# A nanobody against a Streptomyces DUF2267 protein

The target is a DUF2267 domain-containing protein from Streptomyces, and the sequence used here may be just one domain of it. The site is a helical surface together with the loops beside it.

Target sequence: MTFEQLLEKVRYEGAYPARAQAEEVVHAVLAAFGRQLTGDEHVELTARLPQEAAVSFTTEIPAIEPLTGWGFVKDLASHTGGTAATTRWDTGTVLRVVAQLAGEELISRSIVQLPWLRTAVRPR

Starting nanobody (VHH): DVQLVESGGGLVQPGGSLRLSCAASESISGIKLLAWYRQGPGEQRELVAVIVGETKTLYADSVKGRFTISRDNAKNMVYLLMSNLRPEDTAVYYCNRFSNSPWGQGTQVTVSS

Folding the sequences together gives this model.
């Protein structure tokens, strides 16, 4: 899957009005998610993502104290200026599309600290 | 705990080349993700290049086609070959094993006429 194909799926599934909005959402979510992962899951996901997405995902090294649960949503919302509801929607949309691309088992292992996402990344 | 020490920076003219080195205190053969970051004056640290496993490489758009990351497990070294350098490449360059270990001192690259 190319980055353009990833953006198109995110735009459609997230009901974003334009590709530019979907792209901003993808970069913001992946950067935040990359701060939460260490070890083999980060490496495996970096290897499976399209280059542009993988760069966003590896923009920052993981935090010493990774956020869990609601803390993740609040942190991402504060960086984007979004609401908790739009942030949960954006995160679920991006990670569900990424799970289709990179593998649902890899994403399941990667979100163990974010249990509300497990339902969002299941096939519909 | 693996220590990483950057070297090879210096002053170069635009269009010039440099090779940065990152020396590891222990074997890197088991380290699956190694990266270079840079921080320009008054800027946030940004990703430059990543090597995943032995051969897969990723580059920031700003350096793609000009920079090459490589590793030499036998020498416990990671390299960044920089060519066609521009003033915008002026920064302190850091290598990292993609962990929350402390950053090294970095190596200064200055591109100026």
């Amino acid at each position: 899957m190319t980055f353009e194909q990833l953006l198109e799926k995110v735009r459609y599934e997230g009901a974003y009005p334009a590709r530019a909005q979907a792209e901003e959402v993808v970069h913001a979510v992946l950067a935040a998610f990359g701060r939460q992962l260490t070890g083999d899951e980060h490496v495996e996901l970096t290897a499976r993502l399209p280059q542009e997405a993988a760069v966003s995902f590896t923009t920052e090294i993981p935090a010493i104290e990774p956020l869990t649960g609601w803390g993740f949503v609040k942190d991402l919302a504060s960086h984007t200026g979004g609401t908790a509801a739009t942030t949960r929607w954006d995160t679920g949309t991006v990670l569900r599309v990424v799970a289709q691309l990179a593998g649902e088992e890899l994403i399941s292992r990667s979100i163990v600290q974010l249990p509300w996402l497990r339902t969002a990344v299941r096939p519909r | 705990d693996v220590q990483l020490v950057e070297s090879g920076g210096g002053l170069v003219q635009p269009g010039g080349s440099l090779r940065l080195s990152c020396a590891a205190s222990e074997s890197i053969s088991g380290i699956k993700l190694l990266a270079w970051y840079r921080q320009g004056p008054g800027e946030q640290r940004e990703l430059v290049a990543v090597i995943v496993g032995e051969t897969k490489t990723l580059y920031a758009d700003s350096v793609k086609g000009r920079f090459t990351i490589s590793r030499d497990n036998a020498k416990n070294m990671v390299y960044l070959l920089m060519s066609n350098l521009r003033p915008e490449d002026t920064a302190v360059y850091y290598c990292n094993r993609f962990s929350n270990s402390p950053w090294g001192q970095g190596t200064q690259v200055t591109v100026s006429s």

Numbering runs sequentially along each chain and follows no antibody scheme. All structures and effects on binding described here are computed, not measured.

In the starting model, the nanobody's CDR1 meets target Asp40, Val43 and Thr46, and CDR2 lies along Ala47, Gln51 and Ala54. CDR3 faces the target loop from Ile61 to Ile64. The binder's framework also takes part, with Tyr37, Leu47 and Trp103 together covering target Val55, Thr58 and Ile61. Each candidate is made from, and compared with, the best design so far, called the parent.

## CDR1 and the helix around target Val43

The first candidate is K32E + V50L + Y59G. Binder Lys32 forms a salt bridge with target Asp40 and rests on Val43, binder Val50 grazes Thr58, and the backbone of binder Tyr59 hydrogen-bonds to Gln51. The candidate ranks lower, and its position on the target is uncertain. Glutamate near Asp40 would put like charges together, a plausible cost that cannot be separated from the other changes.

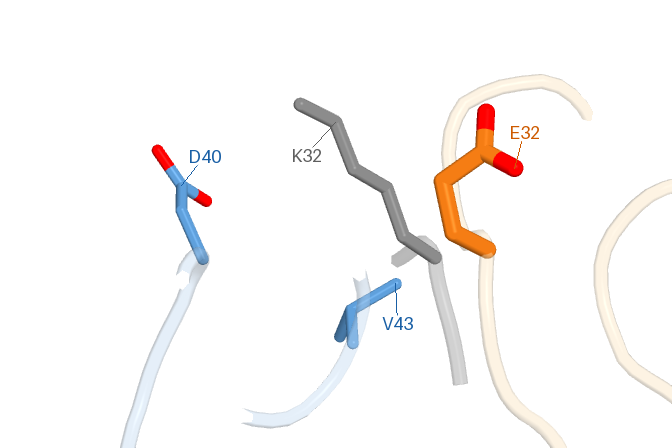
K32E beside target Asp40 and Val43, with the old side chain in gray, the new one in orange and target residues in blue. These views use one predicted model apiece and draw its polar contacts as dashes; only those that persist from model to model count as bonds in the text.

L33I + Y59S + F98Y alters Tyr59 and two hydrophobic contacts: binder Leu33 lies against target Val43 and Thr46, and binder Phe98 against His42, Thr58, Ile61 and Pro62. Computed binding goes down, with no dependable model of the complex. Isoleucine branches closer to the backbone and tyrosine adds a hydroxyl, and either might disturb the fit.

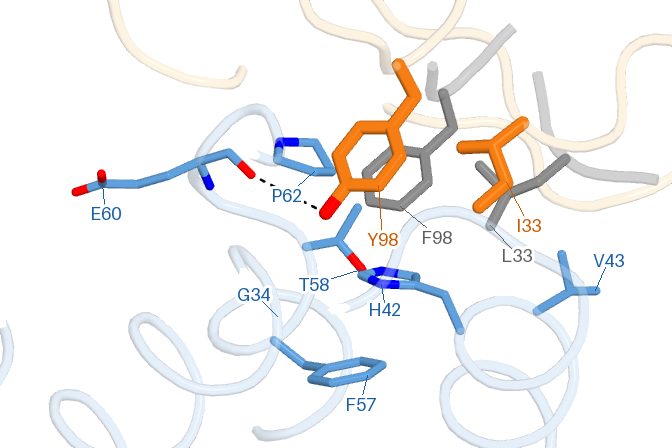
F98Y and L33I near target His42, Val43, Thr58 and Pro62.

K32I + Y59S replaces the binder's partners for target Asp40 and Gln51. It ranks far lower and cannot be placed reliably. Isoleucine cannot form a salt bridge, which may matter in this parent, though the loss of the tyrosine ring could also contribute.

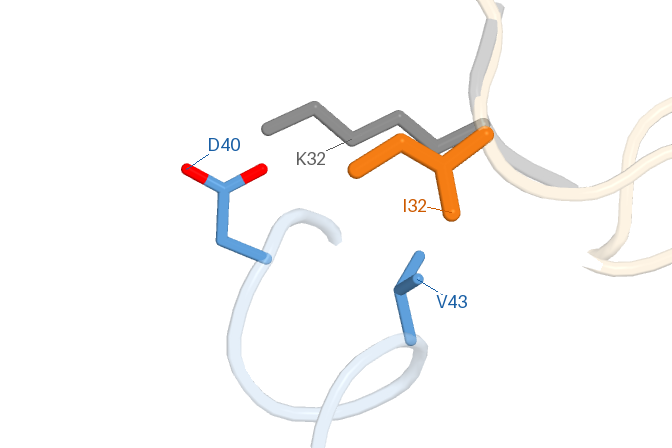
K32I overlaid on the parent's pose, with target Asp40 and Val43.

In L33I + L58A, two binder leucines change, one on target Val43 and Thr46, the other on Gln51 and Ala54. Computed binding falls steeply. The new contacts are unresolved, but alanine is probably too short to cover the surface that Leu58 does.

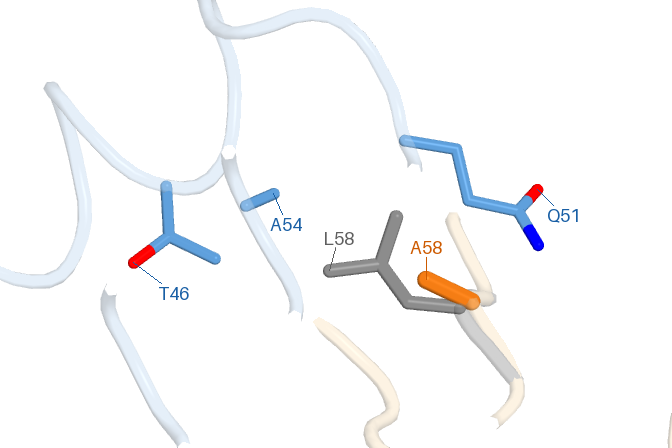
L58A overlaid on the parent's pose, with target Thr46, Gln51 and Ala54.

L33I + N100G pairs the same CDR1 change with removal of the binder side chain that touches target Ile64. This too ranks far lower, without a settled pose. Glycine may loosen CDR3. Every candidate so far with L33I has lost ground, which casts suspicion on that change without isolating it.

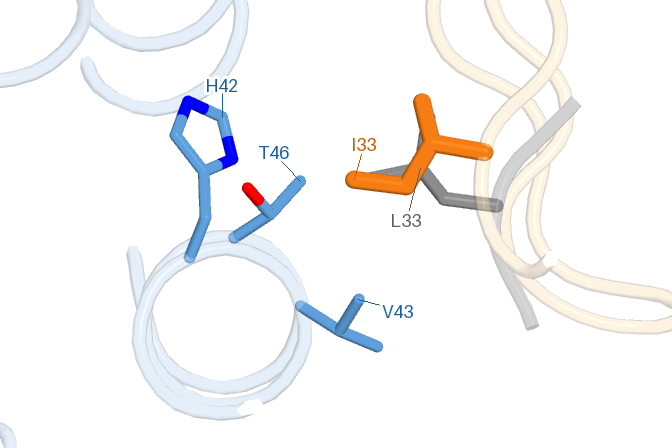
L33I beside target His42, Val43 and Thr46.

## CDR3 and the target loop from Ile61 to Ile64

The starting design is still the parent for V52S + S99G + N100P. Binder Val52 lightly touches target Val43, Thr46 and Ala47, while in CDR3 Ser99 skims target Ile61 and Asn100 meets Ile64. Computed binding drops sharply, and no clear arrangement emerges. Glycine next to proline could reshape the loop, and serine gives up a nonpolar surface facing the helix.

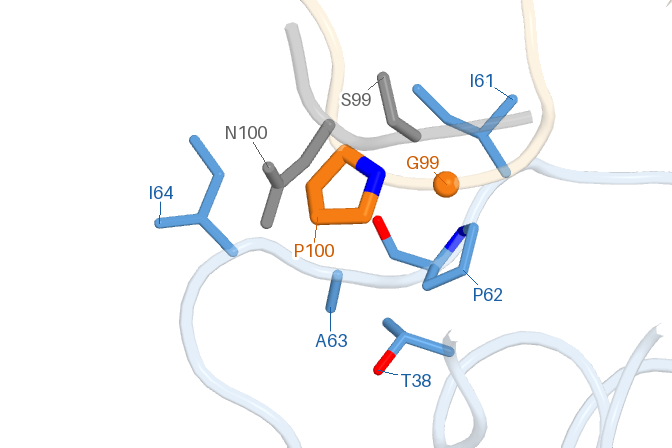
N100P and S99G overlaid on the parent's pose, with target Thr38 and Ile61 to Ile64.

Y59N + N96F changes the binder residue whose backbone bonds to target Gln51 and another that just reaches Ile61. The result ranks lower, its pose in doubt. Asparagine could in principle keep a backbone hydrogen bond, so the old contacts offer little explanation.

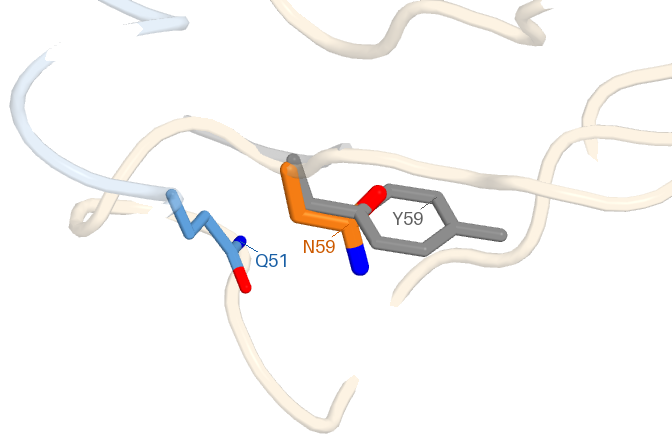
Y59N beside target Gln51.

Next is L33D + K56R + F98Y. Binder Leu33 and Phe98 cover the patch around target Val43 and Ile61, while binder Lys56 lies on Ala47 and hydrogen-bonds to its backbone. The candidate ranks far below the parent and yields no trustworthy complex. Burying aspartate where leucine sat is a likely penalty, since a charged group is costly to strip of water.

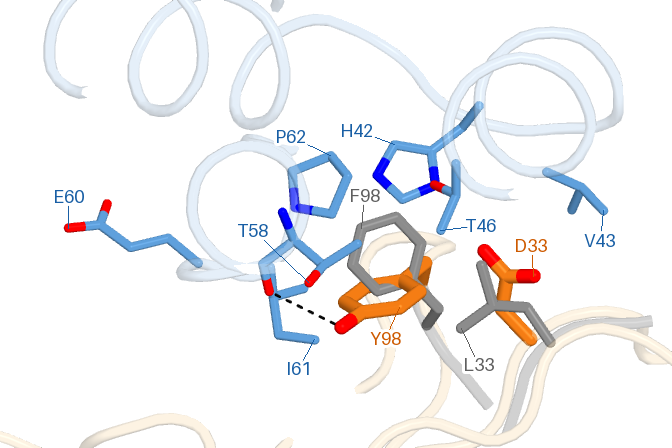
F98Y and L33D near target His42, Val43, Thr46, Thr58 and Ile61.

L33Y + F98Y puts tyrosine at both of those hydrophobic contacts. Again computed binding goes down steeply, and the geometry is uncertain. The neighboring sites may lack room for the added bulk, or partners for the hydroxyls.

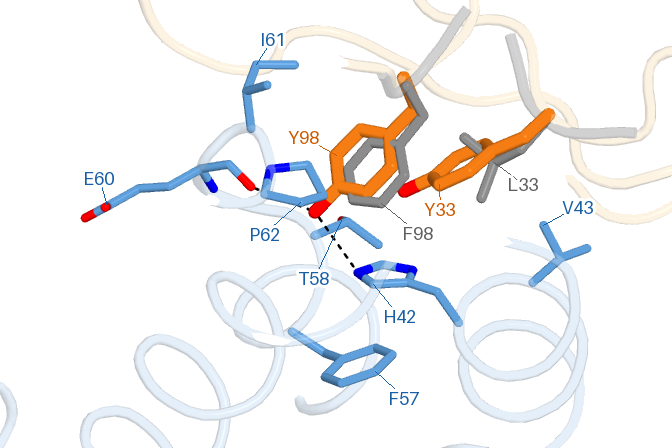
F98Y and L33Y near target His42, Val43, Thr58 and Ile61.

N96F + S99G + N100R stays within CDR3, where Asn96 and Ser99 brush target Ile61 and Asn100 rests on target Ile64. It ranks lower. With no reliable structure the cause is unclear, though two larger side chains and a flexible glycine could alter the loop's shape.

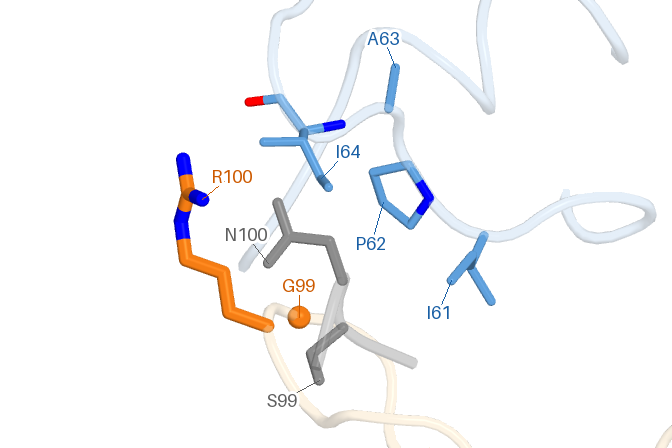
N100R and S99G overlaid on the parent's pose, with target Ile61 to Ile64.

G53S + F98G + N100R changes binder Gly53, which has no steady contact, along with Phe98 and Asn100, which lie against the target loop. Computed binding goes up, and this candidate becomes the parent. Arg100 spreads over target Thr38, Pro62, Ala63, Ile64 and Pro66 and hydrogen-bonds to the Ala63 backbone. Gly98 only grazes target His42 and Pro62, as Ser53 does Ala47.

Elsewhere, binder Val52 settles onto target Thr46 and Ala47, Lys56 gains a bond to the target's Leu49 backbone, and Lys32 loses its salt bridge. Because N100R also appears in the preceding, lower-ranked candidate, its value probably depends on context. Removing the Phe98 ring may let the binder sit differently and bring the long arginine against the loop.

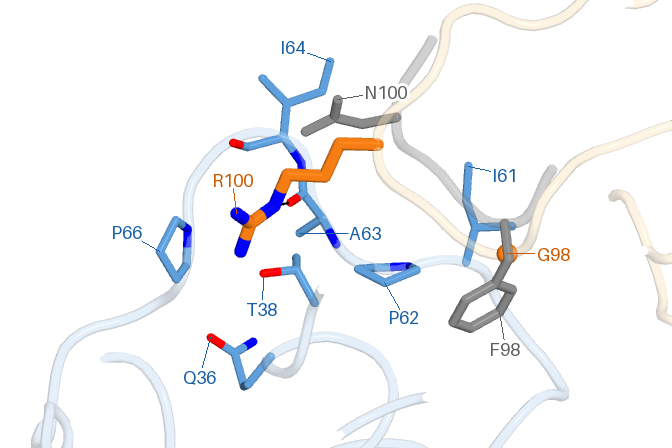
N100R and F98G with target Thr38, Ile61 to Ile64 and Pro66.

## CDR2 and the helical face

L33N + V50L acts on the new parent, where binder Leu33 presses on target Thr46 and binder Val50 just reaches Thr58. It ranks far lower. Asn33 lies against target Val43 instead, Leu50 makes only glancing contact with Thr46 and Thr58, and binder Lys56 no longer rests on Ala47. A polar amide may suit this patch poorly, or the larger leucine may displace CDR2.

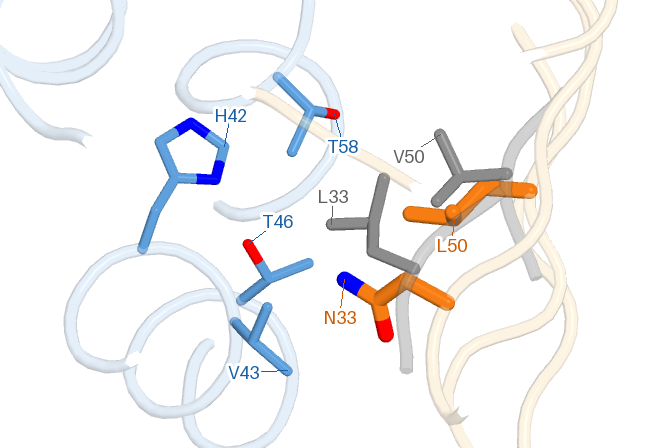
L33N and V50L with target His42, Val43, Thr46 and Thr58.

L33I + L58F + N96Y changes the binder's contacts with target Thr46, with Gln51 and Ala54, and with Ile61, respectively. A large fall in computed binding follows, leaving the pose undetermined. Two new rings could crowd the interface, and L33I remains suspect.

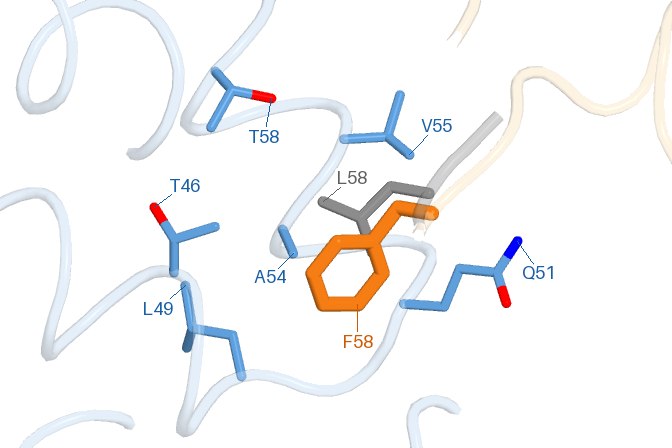
L58F among target Thr46, Leu49, Gln51, Ala54 and Val55.

V50Q + S53A + Y59V involves only light contacts: binder Val50 with target Thr58, Ser53 with Ala47, and Tyr59 with Gln51 and Val55. The candidate ranks far lower and has no convincing placement. Such faint contacts do not explain the loss, though Val50 or Tyr59 may support the nanobody's own structure.

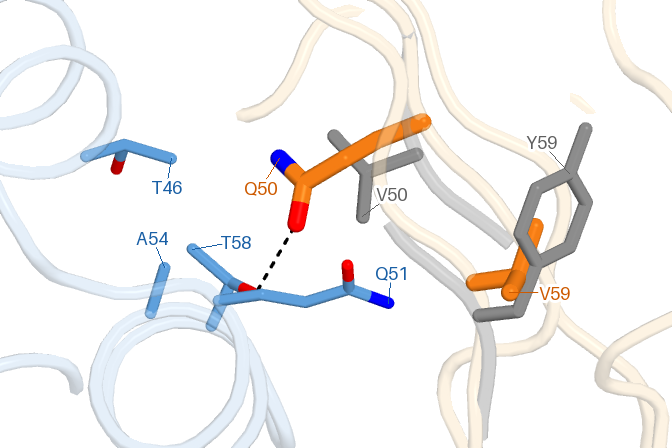
V50Q and Y59V with target Thr46, Gln51, Ala54 and Thr58.

In K56Y + R100N, both old binder residues hydrogen-bond to the target backbone, Lys56 at Thr46, Ala47 and Leu49, and Arg100 at Ala63. Computed binding goes down sharply, and new contacts cannot be assigned. Long, positively charged donors suit exposed carbonyls, such as those at a helix end, and the replacements probably cannot reach them in the same way.

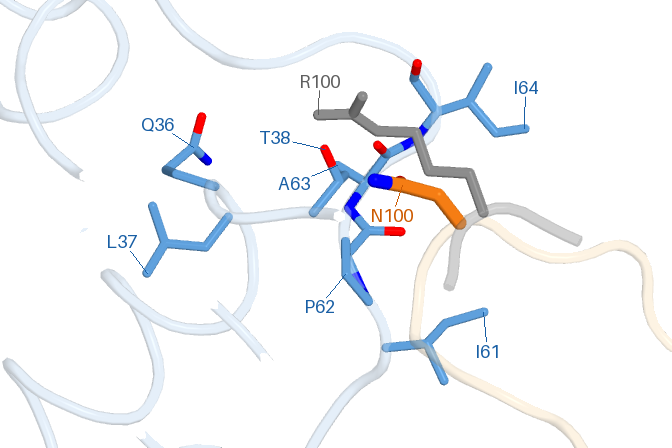
R100N overlaid on the parent's pose, with target Thr38 and Ile61 to Ile64.

T57Q + L58V + S99A changes binder Thr57, whose backbone bonds to target Gln51; Leu58, which covers Gln51 and Ala54; and Ser99, which skims Ile61 and Pro62. It ranks lower. Gln57 merely brushes target Gln51, Val58 lies on Ala54 and Val55, and Ala99 keeps the same light contacts. Binder Val52 also loses its packing against Ala47. A looser hold around Gln51 may account for the decline.

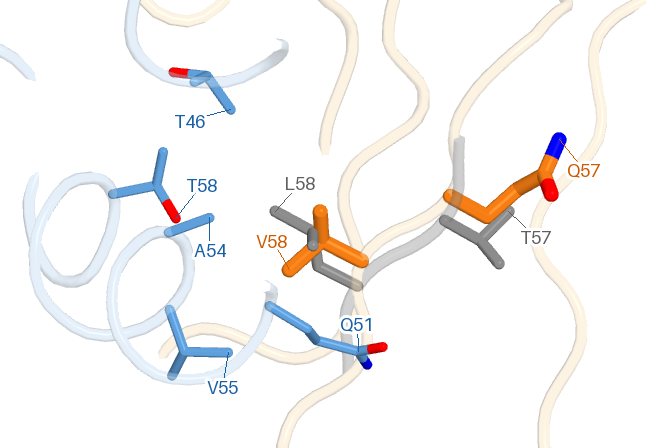
L58V and T57Q with target Gln51, Ala54 and Val55.

I28L + S53L replaces binder Ile28, which has no steady target contact, and Ser53, which grazes target Ala47. The candidate ranks higher, and both changes carry forward. Leu53 lies against target Val43 and Ala47, and the salt bridge from binder Lys32 to Asp40 returns. Covering this nonpolar helix surface is the likelier source of the gain, although Leu28, still without steady contact, could act indirectly.

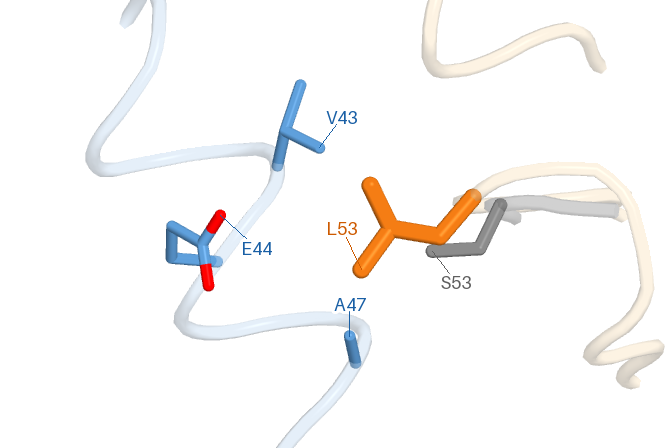
S53L beside target Val43, Glu44 and Ala47.

## The flanks of the site

T57E + S99D places acids at two lightly engaged binder positions, Thr57 by target Gln51 and Ser99 by Ile61 and Pro62. Computed binding rises, making this the parent. Glu57 still only brushes Gln51, but Asp99 gains a hydrogen bond to the backbone of target Gly39. A carboxylate is a good acceptor for an exposed loop NH, so this bond may underlie the improvement.

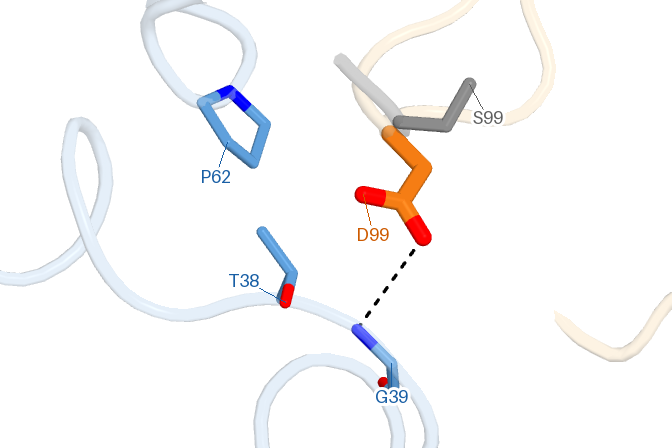
S99D with target Thr38, Gly39 and Pro62.

V50K + K56R changes binder Val50, near target Thr58, and Lys56, which bonds to the backbone of target Ala47 and Leu49. It ranks far lower, with no credible pose, and the parent stays. Lys50 may bury a charge, and arginine's broad tip may not fit where lysine's does. Both candidates containing K56R fare badly, but neither tests it alone.

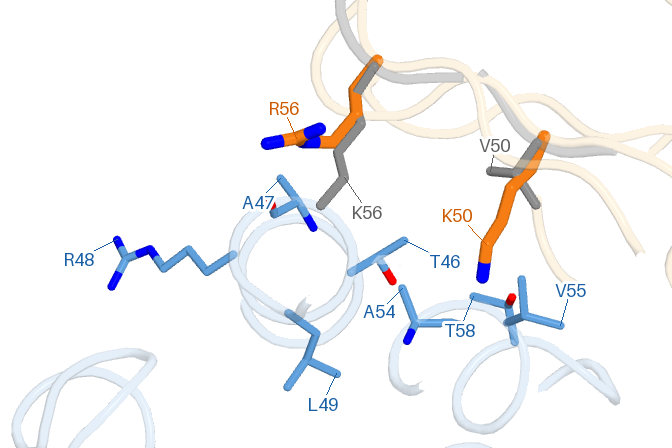
K56R and V50K overlaid on the parent's pose, with target Thr46 to Leu49 and Thr58.

## The interface as a whole

The best design carries I28L + G53L + T57E + F98G + S99D + N100R. It ranks far higher than the start, and its interface is predicted with confidence.

Final sequence: DVQLVESGGGLVQPGGSLRLSCAASESLSGIKLLAWYRQGPGEQRELVAVIVLETKELYADSVKGRFTISRDNAKNMVYLLMSNLRPEDTAVYYCNRGDRSPWGQGTQVTVSS

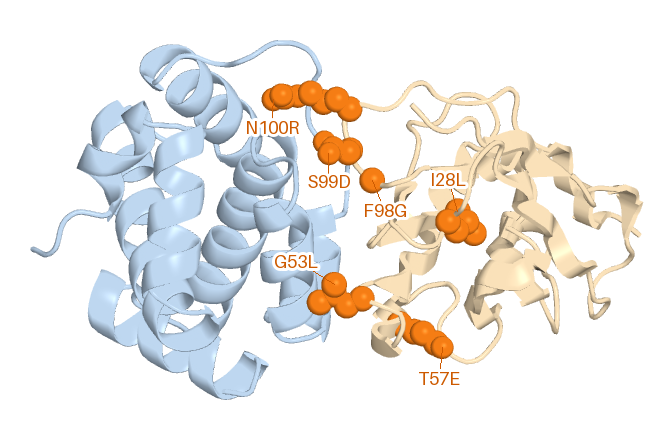
The final complex, with the target in pale blue, the binder in pale orange and side chains that differ from the start as orange spheres.

The predictions favor a binder that covers the target's helices with nonpolar side chains. Binder Leu33, Val52 and Leu53 share the patch formed by target Val43, Thr46 and Ala47, while binder Leu58 covers Gln51 and Ala54. Framework Tyr37, Leu47 and Trp103, never varied here, keep their contacts with target Val55, Thr58 and Ile61.

Around this core, the predictions favor polar side chains that reach the target backbone: lysine at binder position 56 for Ala47 and Leu49, aspartate at 99 for Gly39, and arginine at 100 for Ala63, accompanied by glycine at 98. Binder Lys32 stays on target Val43, but its salt bridge comes and goes and is absent from the final model.

The changes to avoid, on these predictions, are replacements of binder Lys32, Leu33, Val50, Lys56, Leu58 or Tyr59, aromatic rings at 96, and tyrosine at 98. Each appears only in lower-ranked candidates, though always alongside other changes, so its individual cost remains an inference.